The binder, an antibody Fv, covered a patch of a bacterial plasmid stabilization protein that comprised the N-terminal strand, the helix after it, neighbouring strands and the C-terminal tail.

Target sequence: MTVQFHPDAELEFKKAIEYYEQQERGLGIKFSGEVKRVLERIRINPTAWTSISKNLRRSLTNRFPYGILYHYSEANNIIYVVAVMHLHKEPKYWRDRME

Starting design: VH: EVQLVQSGAEVKKPGESLKISCKGSGYSFKSYRISWVRQMPGKGLEWMGFIYLYKSYSNYAPSFQGQVTISADKSISTAYLQWSSLKASDTAMYYCARNRWKKFTDFFDSWGQGTLVTVSS VL: DIQMTQSPSSLSASVGDRVTITCRASQSIGINLAWYQQKPGKAPKLLIYAASTLQSGVPSRFSGSGSGTDFTLTISSLQPEDFATYYCQQRNGMRYTFGQGTKVEIK

In silico complex, binder last:
Amino acid sequence: MTVQFHPDAELEFKKAIEYYEQQERGLGIKFSGEVKRVLERIRINPTAWTSISKNLRRSLTNRFPYGILYHYSEANNIIYVVAVMHLHKEPKYWRDRME
Amino acid sequence: EVQLVQSGAEVKKPGESLKISCKGSGYSFKSYRISWVRQMPGKGLEWMGFIYLYKSYSNYAPSFQGQVTISADKSISTAYLQWSSLKASDTAMYYCARNRWKKFTDFFDSWGQGTLVTVSS
Amino acid sequence: DIQMTQSPSSLSASVGDRVTITCRASQSIGINLAWYQQKPGKAPKLLIYAASTLQSGVPSRFSGSGSGTDFTLTISSLQPEDFATYYCQQRNGMRYTFGQGTKVEIK
Repeated sequence: MTVQFHPDAELEFKKAIEYYEQQERGLGIKFSGEVKRVLERIRINPTAWTSISKNLRRSLTNRFPYGILYHYSEANNIIYVVAVMHLHKEPKYWRDRME
Repeated sequence: EVQLVQSGAEVKKPGESLKISCKGSGYSFKSYRISWVRQMPGKGLEWMGFIYLYKSYSNYAPSFQGQVTISADKSISTAYLQWSSLKASDTAMYYCARNRWKKFTDFFDSWGQGTLVTVSS
Repeated sequence: DIQMTQSPSSLSASVGDRVTITCRASQSIGINLAWYQQKPGKAPKLLIYAASTLQSGVPSRFSGSGSGTDFTLTISSLQPEDFATYYCQQRNGMRYTFGQGTKVEIK
């Protein structure tokens, strides 16, 4: 099972890591580690989370206000990370990433 | 129709500066990445970097980091590739290309015509 | 970074031949692979994206297949206008890699 990021989702992830590291030394590493653990749980069971919209599912981080928005392609056996979304962002700002 | 129109060929001497351009039309310019691709004489394609205009974010391939500057002017839908001090080894064809996201994949769907840069004494 | 290896580096073929070009990724890229054609003095032209999806306006004699690490571009019946250099391309993270190219020449 392969995990691939939309380029904007990867940028969101990198900028969030930078933000947390600026808040406290080592916090960006903790954030990154939690996101990676969420992605591993998604890889093991990609349909474990309820769809929140057509072809889109969301898994939440535990200690951070972030959701991992993803699309599972069963045909291609790929997890597409659509957004690394701060939960206070406007809903559906990621919509054009679902093309 | 999506079009990318590049500035004309350049003949330069080592040590000179240069800024070449790529003007996009027929689409929402700031919503897409523009990549620059180098092709040295008789050689293959090398991705140099991109700019994402919506976020004003540039990213470079490692071998080009610090060697060139990729920038843009959103008001005129134009991306730029710039050298502060050209070398003879910068002699190449330079293409701009629009990054496209479709079917969850990323590829270059439109290309500029190329700008030949010749650097010689 | 992911390395992309094309085979062969060049080939000679006759009009009407079936031509096969391969591209191998150093790790899985799913279907995030595109093929381009480049004629001398011209910009590259997109042929195939998402490993197997034909770009609009590209003749149906071109086809792509594969997923993961091994990919193939096939020209079912080579035409005179198909003598060119072909490149595969992938994305990993925020970086893009082309194969070394395959030059298809007339025999």

All structures and binding effects described here were predicted by computation, and none was measured in a laboratory. Binder residues carry H: for the heavy chain or L: for the light chain, while target residues have no prefix. Numbering runs sequentially along each chain and follows no antibody scheme. Each mutant was made from, and compared with, the working design, meaning the best design up to that point.

## Mutant 1

H:F104->E replaced a CDR-H3 phenylalanine that rested against the target's H71, Y80 and M98. Computed binding went down sharply, and the mutant could not be placed reliably on the target. A carboxylate was probably a poor match for this largely nonpolar patch, since burying a charge means stripping away its water.

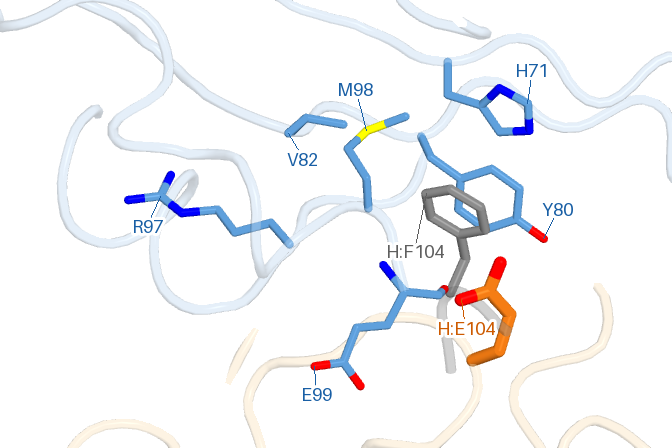
H:F104->E on the earlier pose near H71, Y80 and M98, with the old side chain gray, the new one orange and target residues blue. These views use one predicted model apiece and draw its polar contacts as dashes; the text follows the consensus of the predictions, so the two can differ.

## Mutant 2

H:K55->Y/H:D106->M changed a CDR-H2 lysine lying against L11 and a CDR-H3 aspartate that grazed P7. Computed binding went down. No dependable model of the complex emerged, and the effects of the two substitutions could not be separated.

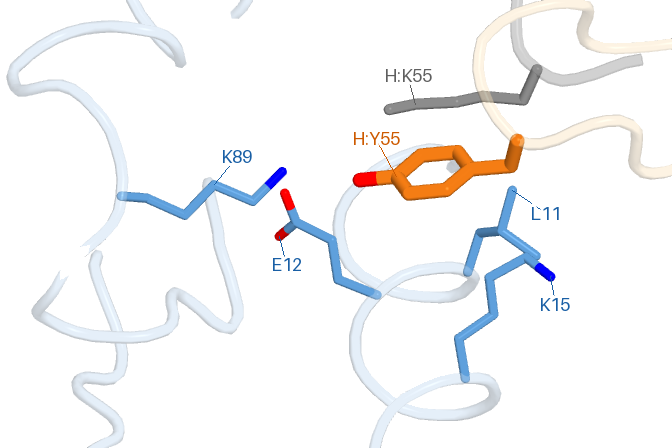
H:K55->Y with L11, E12 and K15.

## Mutant 3

L:M94->L altered a CDR-L3 methionine touching E10, L11 and K14 on the helix. Computed binding went up, and this became the working design.

The leucine kept E10 and L11 but traded K14 for P7. Elsewhere, H:F50 met L11, H:Y54 met Y93, and H:Y52 switched its hydrogen bond from D8 to R97, while H:F104 lost M98 and L:I29 lost Q4. The gain may have reflected this wider resettling as much as the branched side chain's own fit.

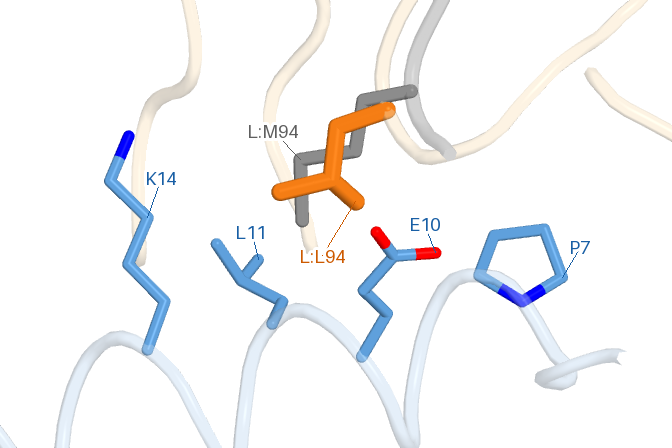
L:M94->L with P7, E10, L11 and K14.

## Mutant 4

H:D106->N turned an aspartate, now resting on P7, into its neutral amide. Computed binding dropped steeply, leaving no trustworthy pose. Contact with proline hardly explained this, but the charge may have helped hold CDR-H3 in shape.

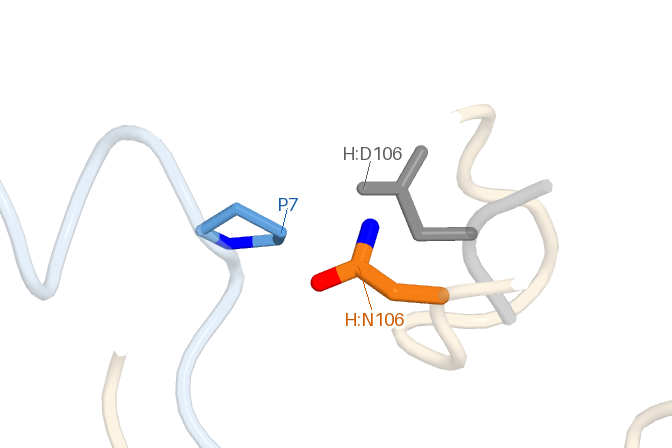
H:D106->N beside P7.

## Mutant 5

H:F104->W enlarged the ring that lay against H71 and Y80. Computed binding rose, so the tryptophan was carried forward. It contacted H6, Y80 and V82, suggesting that the broader indole covered this nonpolar surface better in this background.

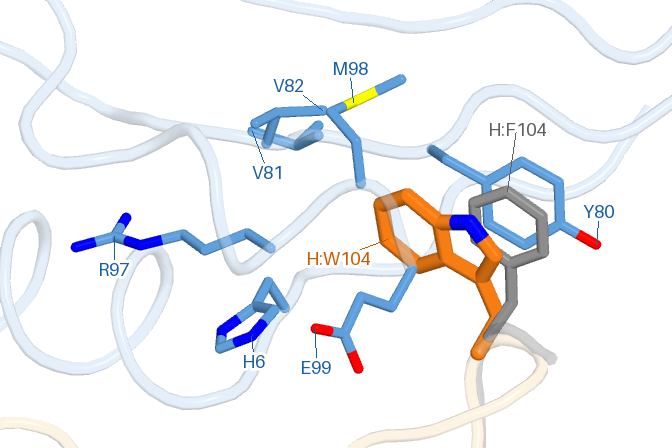
H:F104->W with H6, Y80 and V82.

## Mutant 6

H:R33->I/H:W104->V replaced a CDR-H1 arginine that touched P7 and formed a salt bridge with D8, along with the tryptophan on H6, Y80 and V82. A large fall in computed binding followed, with no credible placement on the target. Losing the charge pair, the aromatic surface or both could have been responsible.

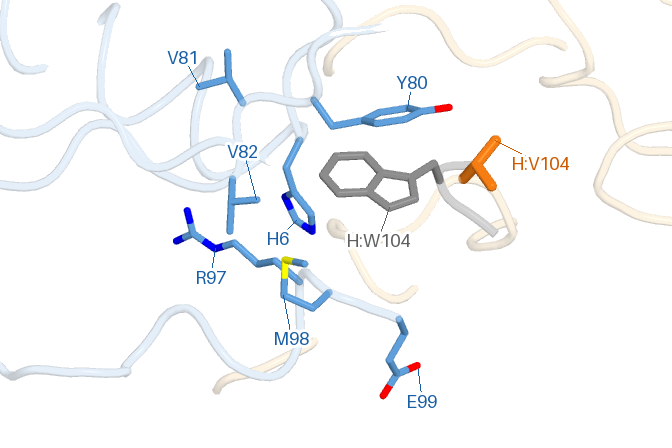
H:W104->V on the earlier pose near H6, Y80 and V82.

## Mutant 7

H:F29->S/L:L94->M changed a CDR-H1 residue with no lasting target contact and restored methionine where leucine touched P7, E10 and L11. Computed binding went up, and both substitutions were kept.

The methionine again reached E10, L11 and K14. H:S31 gained a hydrogen bond to D8, and H:Y52 bonded to the backbone of P7 and D8, though it no longer packed against D8. The H:R33 salt bridge and the H:F50 contact with L11 disappeared. Removing the bulky phenylalanine may have let the heavy-chain loops shift, but neither substitution was tested alone.

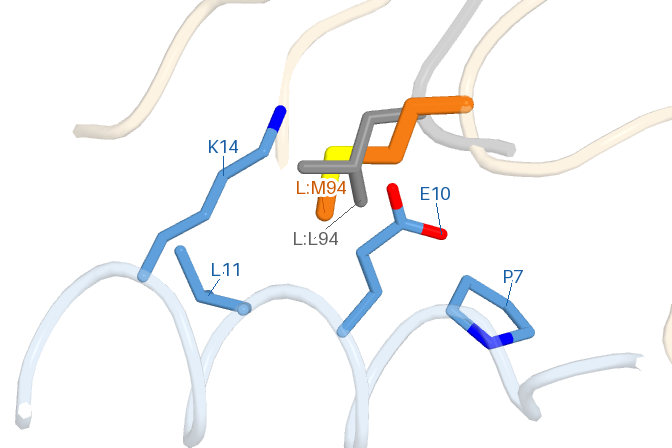
L:L94->M with P7, E10, L11 and K14.

## Mutant 8

H:R33->Y exchanged the arginine, still against P7, for an aromatic residue. Computed binding went far down. The tyrosine kept P7 and hydrogen-bonded to D8, and H:K30 gained a salt bridge with D96, but H:Y52 lost its bonds to the target backbone. The new ring may have disturbed a more valuable arrangement next door.

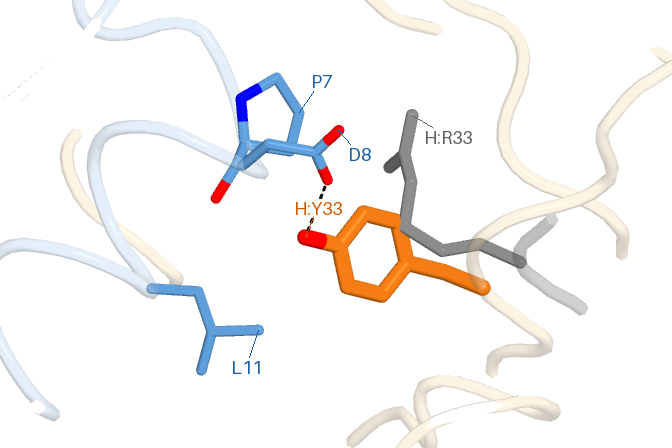
H:R33->Y with P7, D8 and L11.

## Mutant 9

H:S28->T/H:W104->F altered a CDR-H1 serine without stable target contact and the tryptophan, by then against H71, Y80, V82 and M98. Computed binding held about level, and the working design stayed. Phenylalanine retained all those partners except V82, while L:I31 lost N76. The smaller ring apparently sufficed here.

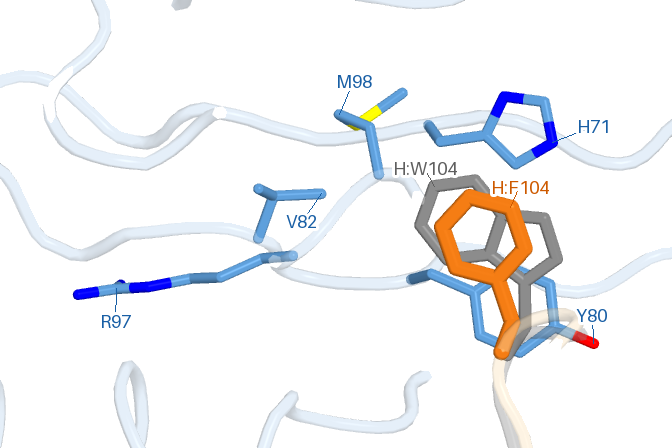
H:W104->F with H71, Y80, V82 and M98.

## Mutant 10

H:L53->I/H:T105->S/L:G93->S changed residues in CDR-H2 and CDR-H3 that made no persistent target contact, plus a CDR-L3 glycine that brushed E10. Computed binding increased, and all three entered the working design.

L:S93 hydrogen-bonded to E10, while the new heavy-chain residues still made no regular contact. Salt bridges formed from L:R91 to E10 and from H:R100 to E99, and L:M94 reached P7, although L:I31 lost N76. A hydroxyl facing the glutamate was a plausible contributor, but the credit belonged to the set.

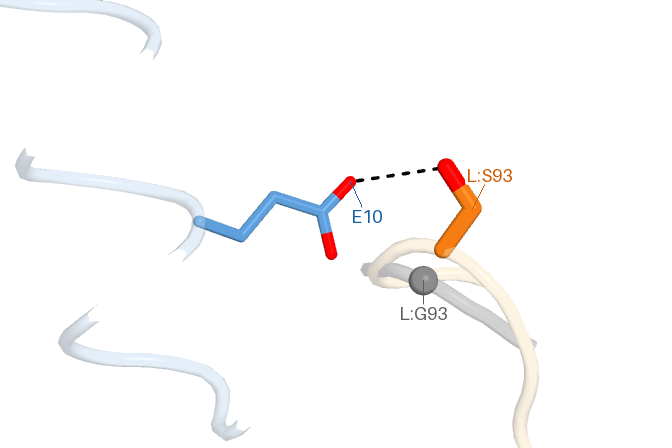
L:G93->S beside E10.

## Mutant 11

H:S31->D/H:D106->V replaced the CDR-H1 serine bonded to D8 and the aspartate skimming P7. The pair sent computed binding down. H:D31 no longer engaged the target, and although the valine settled against P7, L:M94 lost that residue and H:R100 lost its salt bridge. Repulsion between H:D31 and D8 may have contributed, as may the missing charge at H:106.

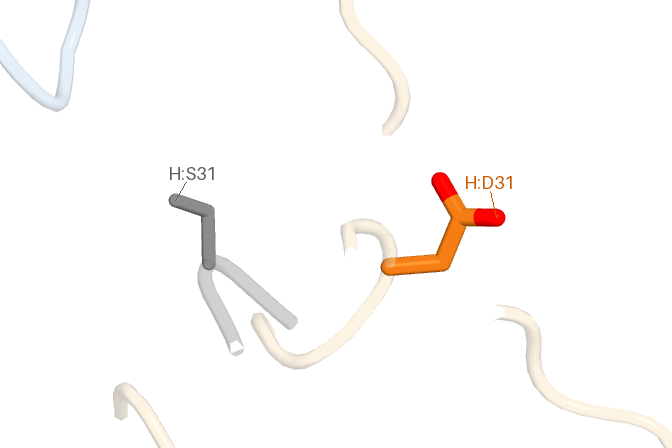
H:S31->D, with the old binder laid onto the new pose and no target residue near enough to draw.

## Mutant 12

H:Y52->K/L:S93->N changed the CDR-H2 tyrosine that touched L11 and hydrogen-bonded to D8 and the backbone of P7 and D8, together with the serine bonded to E10. Computed binding fell a long way.

The lysine formed a salt bridge with D8, and the asparagine bonded to E10 through its backbone. H:R33 engaged D8 and the P7 backbone, and H:Y57 reached K15, but H:S31 lost D8. The added charge pairs probably could not replace the close fit of the original side chains.

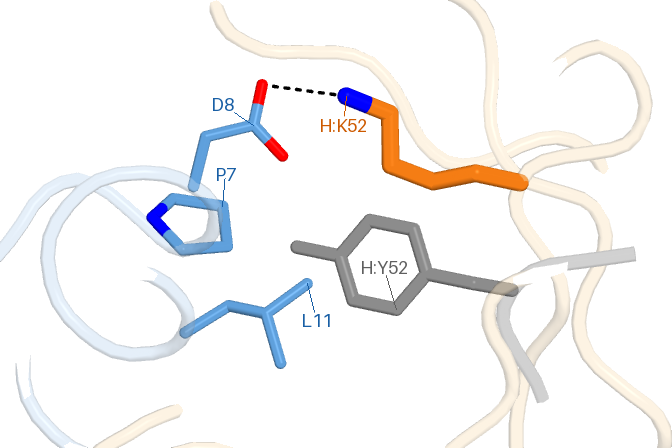
H:Y52->K with P7, D8 and L11.

## Mutant 13

H:K55->Y, this time alone, replaced a lysine in glancing contact with D8 and L11. Computed binding was essentially unchanged, and the substitution was not kept. The ring lay against L11 and K15, a gain perhaps offset as H:R100 lost its bridge to E99 and L:M94 lost P7.

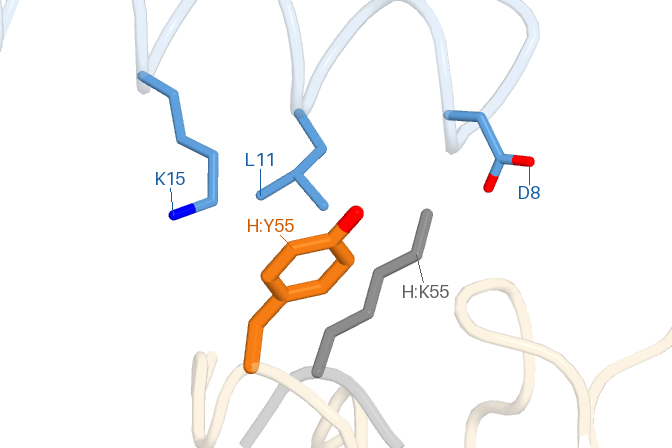
H:K55->Y with D8, L11 and K15.

## Mutant 14

H:Y52->H/L:R91->L altered the tyrosine at P7, D8 and L11, and a CDR-L3 arginine that bonded to the F5 backbone, touched P7 and paired with E10. Computed binding went down heavily.

Histidine only grazed D8, leucine had no lasting contact, and L:S93 lost E10. H:S31 reached D96 and H:Y57 reached K15, while H:K55 came near the similarly charged R97. The shorter side chains likely could not sustain the polar network around the start of the helix.

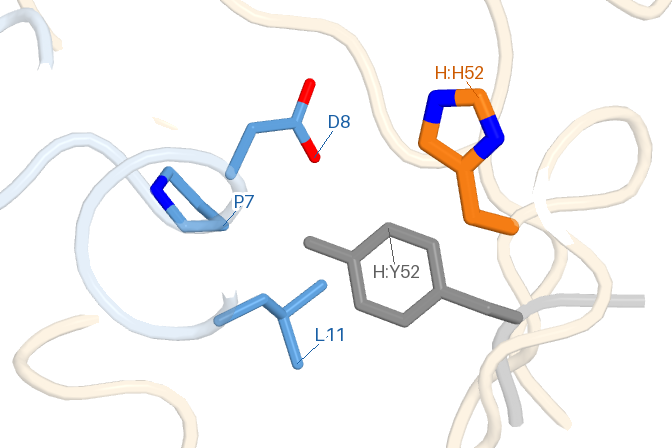
H:Y52->H with P7, D8 and L11.

## Mutant 15

H:Y52->N/H:W104->M/L:M94->E replaced the same tyrosine, the tryptophan on H71, Y80, V82 and M98, and the methionine on P7, E10 and L11. Computed binding plunged, and the complex could not be modelled with confidence. Removing aromatic rings and placing an acid near E10 were both plausible causes.

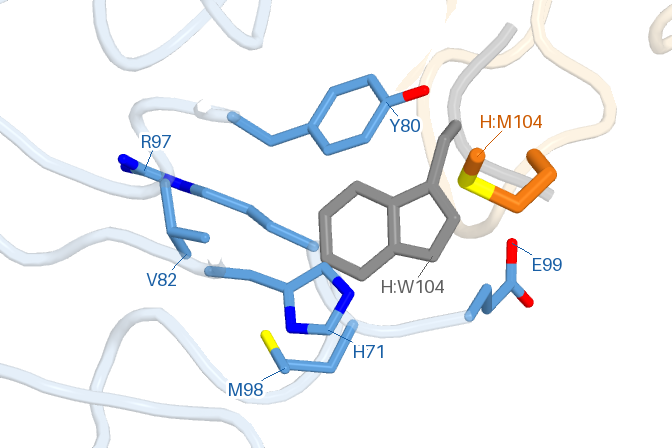
H:W104->M on the earlier pose near H71, Y80, V82 and M98.

## Mutant 16

H:W101->D/H:W104->M changed both CDR-H3 tryptophans. The former lay against H6 and P7 and hydrogen-bonded to the R97 backbone, and the latter covered the patch around Y80. The drop in computed binding was large, with no reliable pose to inspect. The loop presumably needed broad rings at one or both positions.

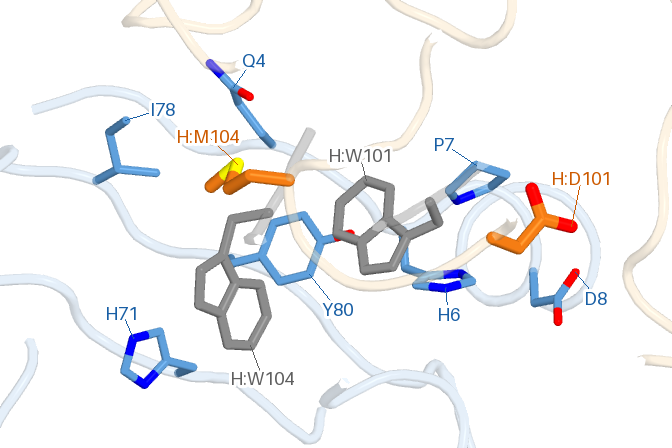
H:W101->D/H:W104->M with H6, P7, H71 and Y80.

## Mutant 17

H:W104->F, on its own, shrank the ring touching H71, Y80, V82 and M98. Computed binding scarcely moved, and the working design kept tryptophan. Phenylalanine gave up only V82, which suggested that this contact was dispensable here.

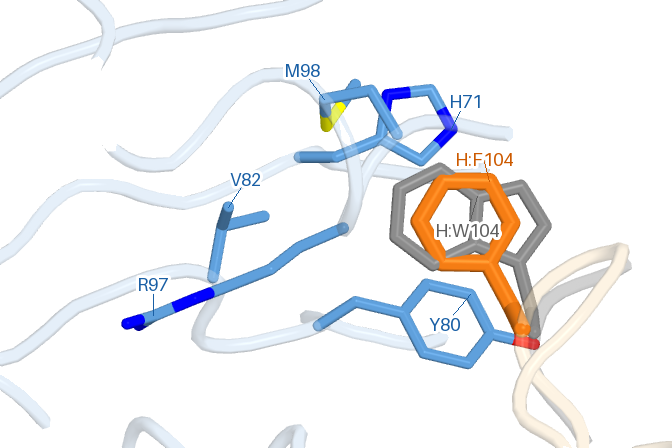
H:W104->F among H71, Y80, V82 and M98.

## What the predictions favor

The best design was mutant 10, whose computed binding was far above that of the start. It carried H:F29->S/H:L53->I/H:F104->W/H:T105->S/L:G93->S.

Final design: VH: EVQLVQSGAEVKKPGESLKISCKGSGYSSKSYRISWVRQMPGKGLEWMGFIYIYKSYSNYAPSFQGQVTISADKSISTAYLQWSSLKASDTAMYYCARNRWKKWSDFFDSWGQGTLVTVSS VL: DIQMTQSPSSLSASVGDRVTITCRASQSIGINLAWYQQKPGKAPKLLIYAASTLQSGVPSRFSGSGSGTDFTLTISSLQPEDFATYYCQQRNSMRYTFGQGTKVEIK

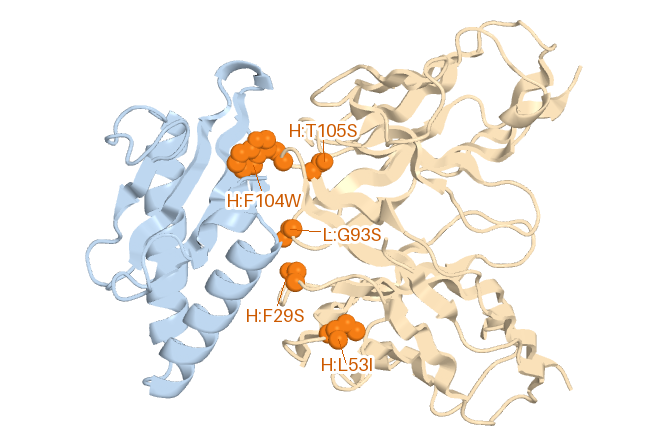
The final complex, with the target pale blue, the binder pale orange and side chains that differ from the start as orange spheres.

The predictions favored an aromatic side chain at H:104, against H71, Y80 and M98. Tryptophan beat phenylalanine in one background and tied with it later. Nearby, the best design held H:W101 against H6 and P7, and engaged E99 through H:R100 and the H:K103 backbone.

Along the helix, they favored well-placed hydrogen-bond donors: H:S31 and H:Y52 at D8, and L:R91 and L:S93 at E10. Arginine was preferred to tyrosine at H:33, beside P7, and a nonpolar residue, methionine or leucine, suited L:94 beside L11. Many of these positions changed only in combination, so their individual importance remained an inference.

The changes to avoid, by these predictions, were a charge at H:104, the loss of rings at H:52, H:101 or H:104, and the removal of H:D106. Every mutant lacking that aspartate had lower computed binding, despite its modest contact with the target. New contacts were generally not favored when they came at the cost of the hydrogen bonds around P7 and D8.